An arginine on one of the target's helices lies at the heart of this binding site, offering both a charged tip and a long aliphatic stem, with an extended strand running nearby. The target is a bacterial MetQ/NlpA family ABC transporter substrate-binding protein, and the binder is a nanobody. All structures and binding outcomes described here come from a predictive model, and none has been measured.

Target sequence: MKTLLRLAQAAGVLLALTANAVADEPLKIATSAGPVGQLAAFAAKLAKDKGQDVKIVELSDWVALNEVVNSGDVDANLFQHATYLAIQNKQRGFNLVQVDKVGVIAPVGLFSKKIKSLDEIKPGDSVAIPNEPLNGARGLILLERAGLIKLTPGKGFSVSRFDHREPQEPEDRRTRSGPDLSLARRRHAALVNITYLIPAGGDPKSALLIDRTVDDGLVLRFTARPDKKDDPRLKAFIQVFNSPEVKKFIENKLPAFIPAGFSS

Starting nanobody, numbered sequentially along the chain rather than by an antibody scheme: QVQLQESGGGLVQAGGSLRLSCAASGSVTRINRAGWYRQAPGKLRELVAAISSTGRTDYADSVKGRFTISRDNAKNTVYLQMNSLKAEDTAVYYCNAVVRLRDPTASYWGQGTQVTVSS

Predicted starting complex, target first:
């Protein structure tokens, strides 16, 4: 009887220690470098004030952001929308999932080193288009809304650079998902997602035209392994992220970024 | 910031008419190009009509001769007059406007207004 009671007391102490270990293990979130990292760091500071320790790991290699989630080196990432994730899952053999609808939209804009307003774009001017399919399609749609090109009706985000009436541009470079400020110097303008522009030293306020489209498919959302999507630490952090304070941070501190999916 | 507010939607009998309005408010210097788009359930959003800053218009083939886009620059408002409405015109109608601000020109969307055409 005394031996069984001491084992029960030891098990009770071990359970208390494991409860403390769960509370002490920091949640790790990987992000793209720059503005999304700043956003995640702000949310992590709020989480700290509520007793949750969250570590933000910024990576410049966007392919690595899904690798570290898939391997379990981090618990989740924040950098990508559904279309990018779907391509990565297929290409890399991952099964990662987006968690919650809350996030942020990084617009595509039209930028130039040569001209200062949209009205200065004339027929025959060249525009560099992102090689990444969704940002490319967003850019073409933005040009159509500005009346600069016509697109095949009804294609939405499936539009490619070959669907517009502009001359073929030499943009089929397998390496180009980031900002290309050198093309902006040689061409009249370039379509650039601000998530690439800002780390390369560009200013979103210099855009000739910026897209303010809000669509669920554009939202940069938390992404995790399926077996981690219901992790209580991740859910708690997303609840902190989904707050008026974080929404105000996006609106006030991240120029051109759009809060999306917030409850408030 | 800029908000686009659509109005004028509702239920209408086939063959009837509606006039949609899109009023831009906030820090708007000028509306450049504007347009009306529509989205039926399960379909992608499609262009219905567009109007340039100088008043040039462009229409989807399915609405030519029935719909007229216009603008009132003094009120920062864009209109869509919809005549001879058909059941296939049933959709949520969205305003898009390219708006000149102090810094970048930006493309904004309204929240949408439902148009339902009954037989």
């Amino acid at each position: 009887m005394k031996t069984l009671l001491r084992l029960a007391q030891a098990a009770g102490v071990l359970l208390a220690l494991t409860a403390n270990a769960v509370a002490d293990e920091p949640l790790k979130i990987a992000t793209s470098a720059g503005p999304v990292g700043q956003l995640a760091a702000f949310a992590a500071k709020l989480a700290k004030d509520k007793g949750q320790d969250v570590k933000i790991v910024e990576l410049s290699d966007w392919v690595a952001l899904n690798e570290v989630v898939n391997s379990g080196d981090v618990d989740a990432n924040l950098f990508q929308h559904a279309t990018y994730l779907a391509i990565q899952n297929k290409q890399r053999g991952f099964n990662l999932v987006q968690v919650d609808k809350v996030g942020v939209i990084a617009p595509v804009g039209l930028f130039s080193k040569k001209i200062k307003s949209l009205d200065e774009i004339k027929p025959g001017d060249s525009v560099a288009i992102p090689n990444e399919p969704l940002n490319g399609a967003r850019g073409l749609i933005l040009l159509e809304r500005a009346g600069l090109i016509k697109l095949t009706p009804g294609k939405g985000f499936s539009v490619s650079r070959f669907d517009h009436r502009e001359p073929q541009e030499p943009e089929d470079r397998r390496t180009r998902s980031g900002p290309d400020l050198s093309l902006a110097r040689r061409r009249h303008a370039a379509l650039v997602n601000i998530t690439y522009l800002i780390p390369a030293g560009g200013d979103p306020k210099s855009a000739l035209l910026i897209d303010r489209t809000v669509d669920d498919g554009l939202v940069l959302r938390f992404t995790a392994r399926p077996d981690k999507k219901d992790d209580p630490r991740l859910k708690a952090f997303i609840q902190v992220f989904n707050s008026p304070e974080v929404k105000k941070f996006i609106e006030n501190k991240l120029p051109a970024f759009i809060p999306a999916g917030f409850s408030s | 910031q800029v908000q686009l507010q659509e109005s004028g939607g509702g239920l209408v009998q086939a063959g009837g008419s509606l006039r949609l309005s899109c009023a831009a408010s906030g820090s708007v210097t000028r509306i450049n190009r504007a347009g009306w788009y529509r989205q039926a359930p399960g379909k992608l959003r499609e262009l219905v009509a567009a109007i340039s800053s100088t008043g040039r218009t462009d229409y989807a083939d399915s609405v030519k001769g029935r719909f007229t886009i216009s603008r009132d620059n003094a009120k920062n408002t864009v209109y869509l007059q919809m005549n001879s409405l058909k059941a296939e015109d049933t959709a949520v109608y969205y305003c898009n406007a390219v708006v000149r601000l102090r810094d970048p020109t930006a493309s904004y969307w309204g929240q949408g207004t439902q148009v339902t055409v009954s037989s």

That arginine is R145. In the starting model it is approached by the nanobody's CDR3 residues N96 and V98, CDR1 residue R33 and framework residue W109. CDR3 also lies alongside the target's L209 to R212, forming backbone hydrogen bonds from T105 and S107, while R30 in CDR1 makes a salt bridge with the target's D119. This design is the current lead at the outset.

The first mutant changes S to L at position 107 in CDR3, and predicted affinity increases. Serine holds the target's I210 and R212 through backbone hydrogen bonds alone. Leucine keeps these and adds side-chain contact with the target's L142 and R145, probably covering nonpolar surface that serine is too small to reach. Although the nanobody's N96 eases away from R145 and its T105 from L209, this mutant becomes the current lead.

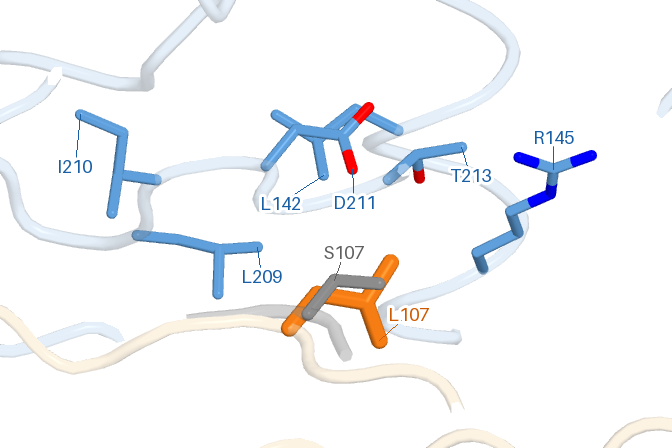
S to L at position 107 near target L142, R145 and L209 to D211, with the old side chain in gray, the new one in orange and target residues in blue. The close-ups each come from a single predicted structure, whose polar contacts are dashed; the discussion ignores those that don't recur across predictions.

Substituting T to V at position 105, also in CDR3, is disfavored by the calculation. Threonine makes a backbone hydrogen bond to the target's I210, which valine could in principle preserve, yet the model cannot place this mutant with confidence. The two side chains have similar shapes, so the missing hydroxyl may matter, but the contacts do not show how.

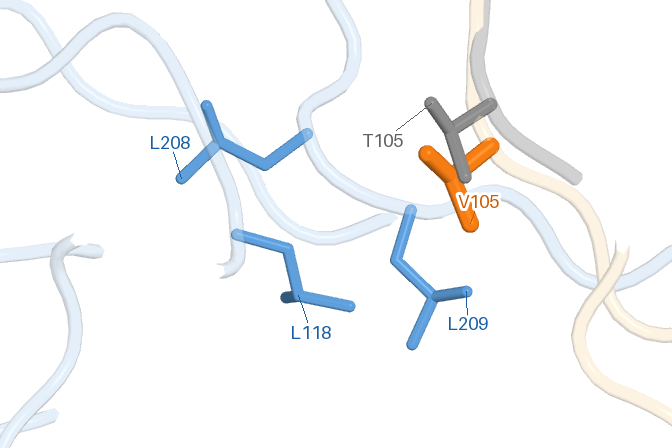
T to V at position 105, with target L118, L208 and L209.

With V to M at position 98, the design ranks worse. The lead's valine rests against the target's A146 and L209. Methionine retains both and reaches L118, and the nanobody's T105 regains contact with L209. These additions do not explain the decline, though a long, flexible side chain may cost more to hold in place than a compact one.

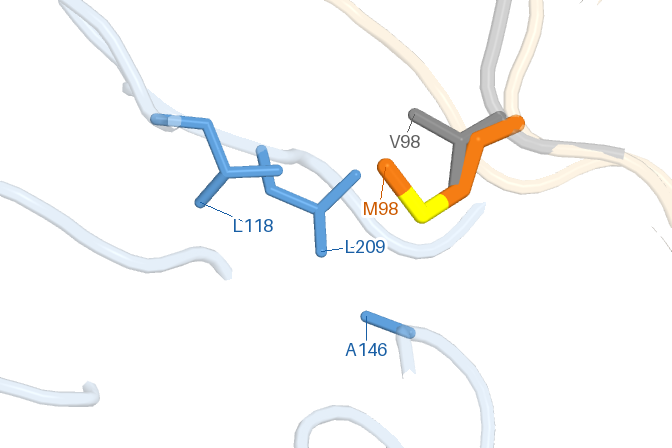
V to M at position 98, with target L118, A146 and L209.

V to A at position 98 is predicted to bind more weakly than the current lead. Alanine gives up A146 and only grazes the target's L118 and L209, and the nanobody shifts. CDR1 picks up contacts with the target's L118, G147 and L148, but L107 loses its backbone hydrogen bonds and W109 its hydrogen bond to the target's T213. Valine's bulk seems to help keep CDR3 aligned with the strand.

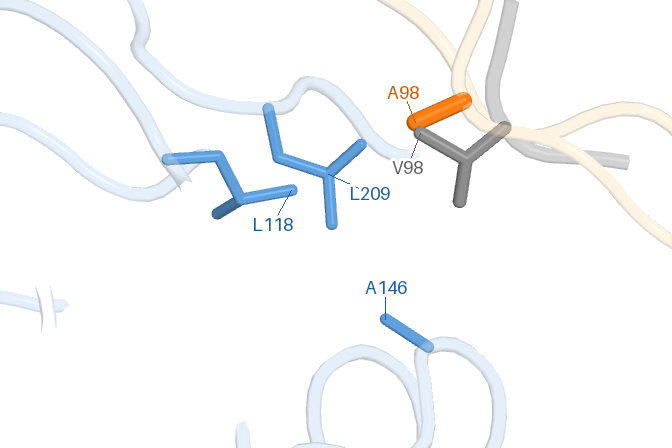
V to A at position 98, with target L118, A146 and L209.

Changing L to D at position 107 makes predicted affinity decrease sharply. No reliable binding arrangement emerges, so there are no new contacts to interpret. Aspartate might seem a natural partner for the target's R145, but it puts a charge where leucine meets L142, and shedding water there is likely to be costly.

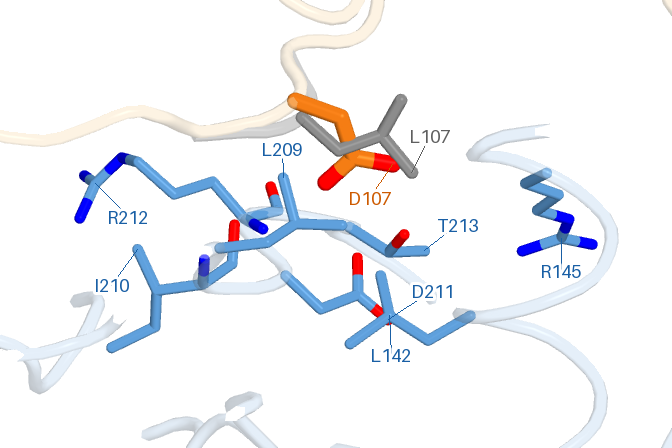
L to D at position 107, laid onto the earlier design's pose, with target L142, R145 and L209 to T213.

The mutant with L to F at position 107 scores far below the current lead. It too leaves the model unsure where the nanobody sits. Phenylalanine is hydrophobic like leucine, so a plausible difficulty is shape: a rigid ring may not fit against the target's L142 and R145 while the backbone stays bonded to I210 and R212.

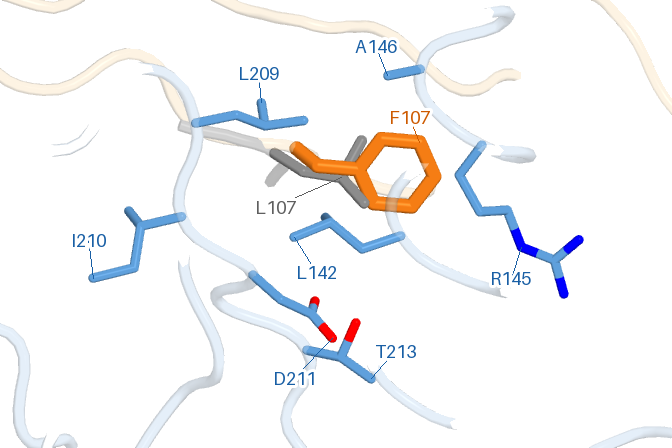
L to F at position 107, with target L142, R145, A146 and L209 to D211.

Next door in CDR3, A to F at position 106 is strongly disfavored by the calculation. Alanine lies against the target's I210 and R212, between the two nanobody residues that hydrogen-bond to this stretch. With phenylalanine the complex is no longer confidently modelled, perhaps because the ring prevents such a close approach.

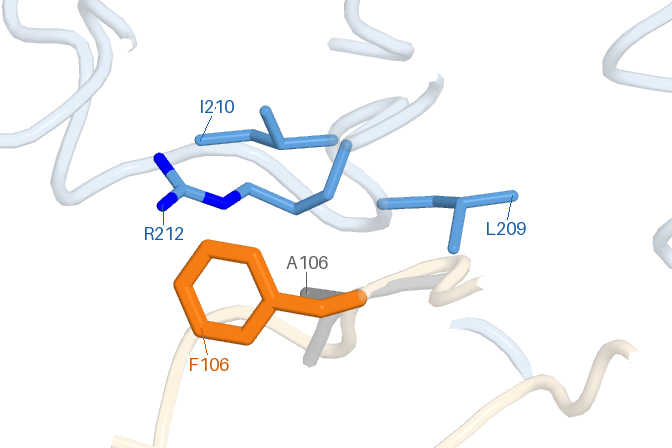
A to F at position 106, with target L209, I210 and R212.

A to V at position 106 ranks far worse than the current lead. Valine adds just two methyl groups, yet alanine's fit against the target's I210 and R212 again gives way to an uncertain placement. Together, the two substitutions suggest there is little spare room here.

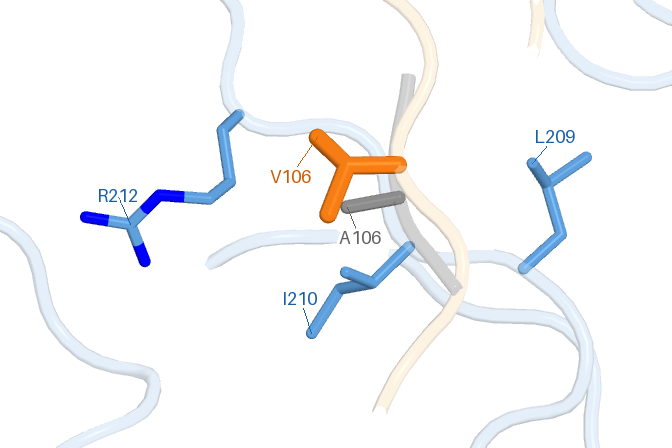
A to V at position 106, with target L209, I210 and R212.

For P to E at position 104 in CDR3, predicted affinity increases markedly. Proline contacts the target's K205, A207 and I210, whereas glutamate merely brushes I210 and R212, so direct contacts do not account for the gain. Removing proline may let the loop relax, or the negative charge may suit the neighborhood of K205 and R212, although no salt bridge appears. This mutant, carrying L107 and E104, is now the current lead.

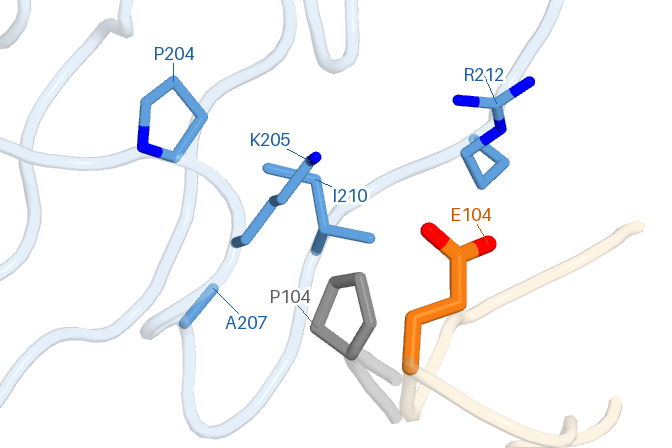
P to E at position 104, with target P204, K205, A207, I210 and R212.

In CDR1, R to I at position 33 is predicted to bind much more weakly. Arginine lies across the target's A146 and G147, where a helix gives way to a loop. Isoleucine trades these contacts for R145 and F162. A short, branched side chain probably cannot cover the same surface, and it has no polar tip to offer the exposed backbone.

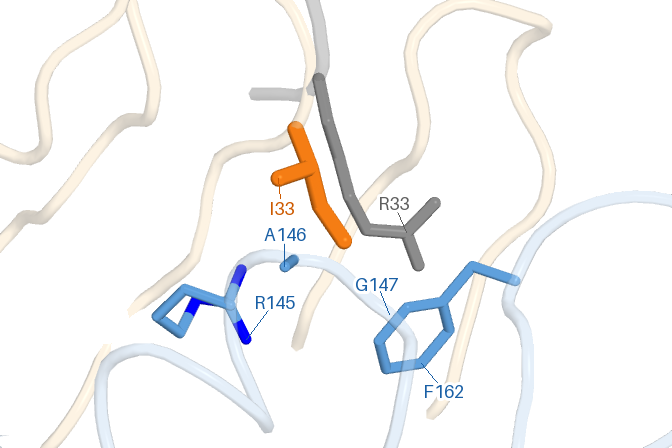
R to I at position 33, with target R145, A146, G147 and F162.

After L to N at position 107, the design scores below the current lead. Asparagine keeps the contacts with the target's L142 and R145, preserves the backbone bonds and adds a hydrogen bond to D211. Elsewhere, the nanobody's R33 gains a bond to the backbone of E144, while its V98 loses A146. Since asparagine is close to leucine in size, the result suggests that nonpolar character is worth more here than extra hydrogen bonding.

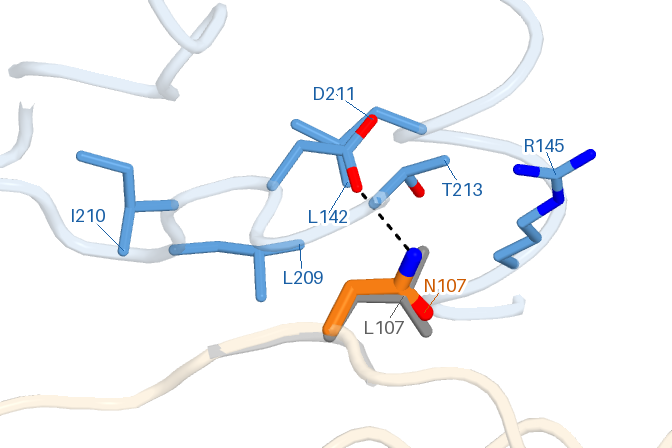
L to N at position 107, with target L142, R145, L209 to D211 and T213.

T to V at position 105, this time with E104 in place, ranks worse than the current lead. Valine maintains the backbone bond to the target's I210 and adds contact with L209, but the nanobody's R33 comes away from A146 and G147. The local gain may be paid for in CDR1. In both backgrounds, the calculation prefers threonine.

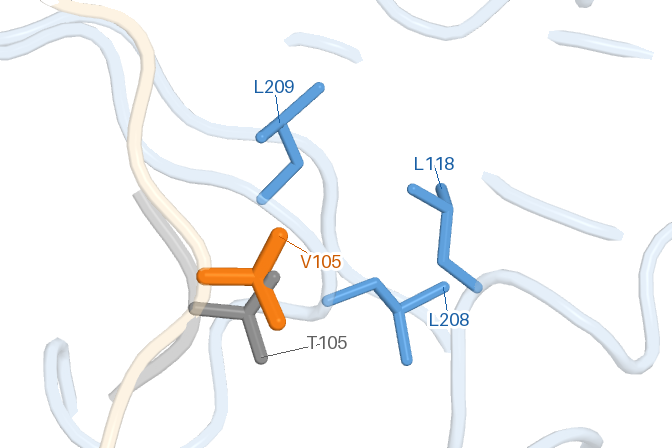
T to V at position 105, with target L118, L208 and L209.

Substituting N to M at position 96, at the base of CDR3, is favored by the calculation. Asparagine hardly reaches the target's R145, whereas methionine settles against it, and the nanobody's Y108 gains a hydrogen bond to R212. A longer nonpolar side chain plausibly suits the arginine's aliphatic stem. M96 joins L107 and E104 in the current lead.

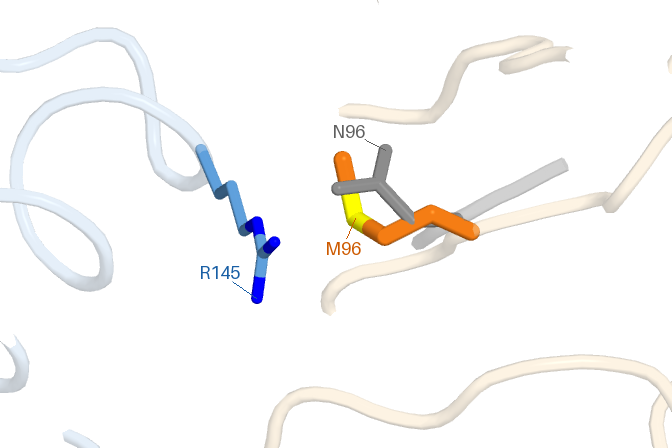
N to M at position 96, with target R145.

With L to R at position 107, predicted affinity decreases steeply. The nanobody adopts a different pose, in which the new arginine touches the target's L59 and leucine's former contacts and backbone bonds are gone. A long, positive side chain is probably hard to accommodate beside L142 and the like-charged R145.

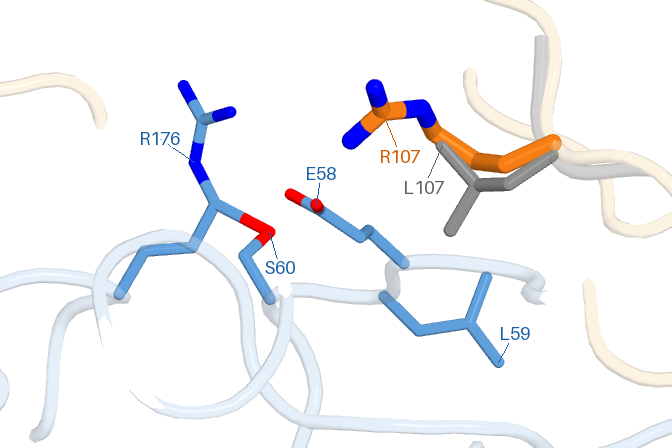
L to R at position 107, with the old binder laid onto the new pose near target E58, L59, S60 and R176.

V to F at position 98 scores far below the current lead. Phenylalanine keeps valine's contacts with the target's A146 and L209 and extends to L142 and R145. The nanobody's T105 and L107 pick up L209 and D211, but L107 loses R145, and both R30 and N32 in CDR1 lose their polar bonds to the target's D119. The ring appears to make room for itself at its neighbors' expense.

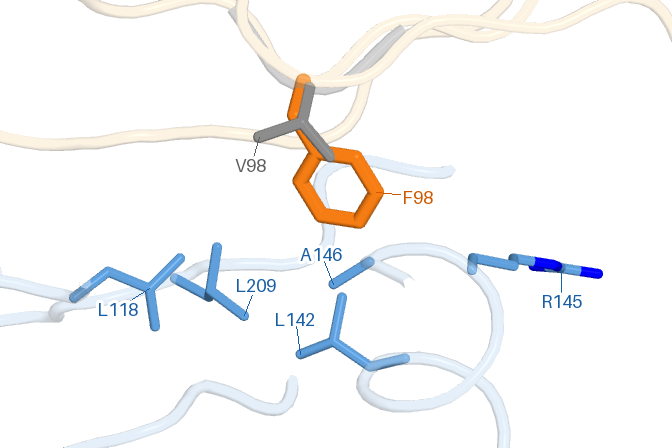
V to F at position 98, with target L118, L142, R145, A146 and L209.

The best design overall combines S to L at position 107, P to E at position 104 and N to M at position 96. It ranks far better than the starting nanobody, and its interface is modelled with confidence.

Final sequence: QVQLQESGGGLVQAGGSLRLSCAASGSVTRINRAGWYRQAPGKLRELVAAISSTGRTDYADSVKGRFTISRDNAKNTVYLQMNSLKAEDTAVYYCMAVVRLRDETALYWGQGTQVTVSS

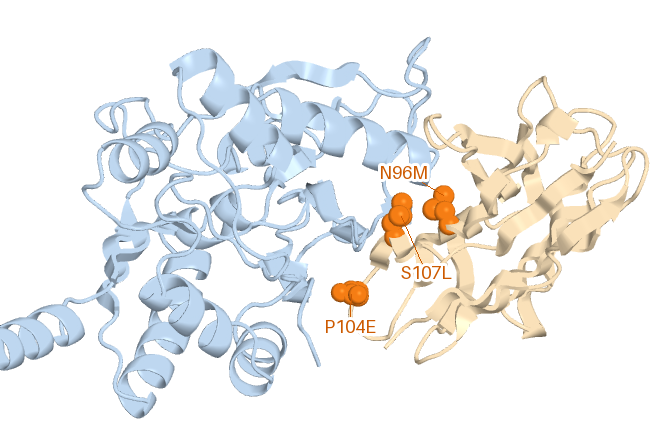
The final complex, with the target in pale blue, the nanobody in pale orange and the side chains that differ from the start as orange spheres.

Against this target, the predictions favor a binder that surrounds R145 with well-fitted nonpolar side chains while pairing its backbone with I210 and R212. On the nanobody, that means leucine at 107, methionine at 96 and a compact valine at 98, together with alanine at 106 and threonine at 105 along the strand. Glutamate is preferred to proline at 104, for reasons that remain uncertain, and arginine to isoleucine at 33, over the target's A146 and G147. The nanobody's R30 and N32 bond to D119, Y108 to R212 and W109 to T213, though these positions are untested by substitution.

The predictions disfavor charged, polar or aromatic replacements for leucine at 107, added bulk at 106, and either shrinking or enlarging valine at 98. They also count against new contacts that come at the price of the CDR3 backbone pairing or the hold of CDR1 on the target.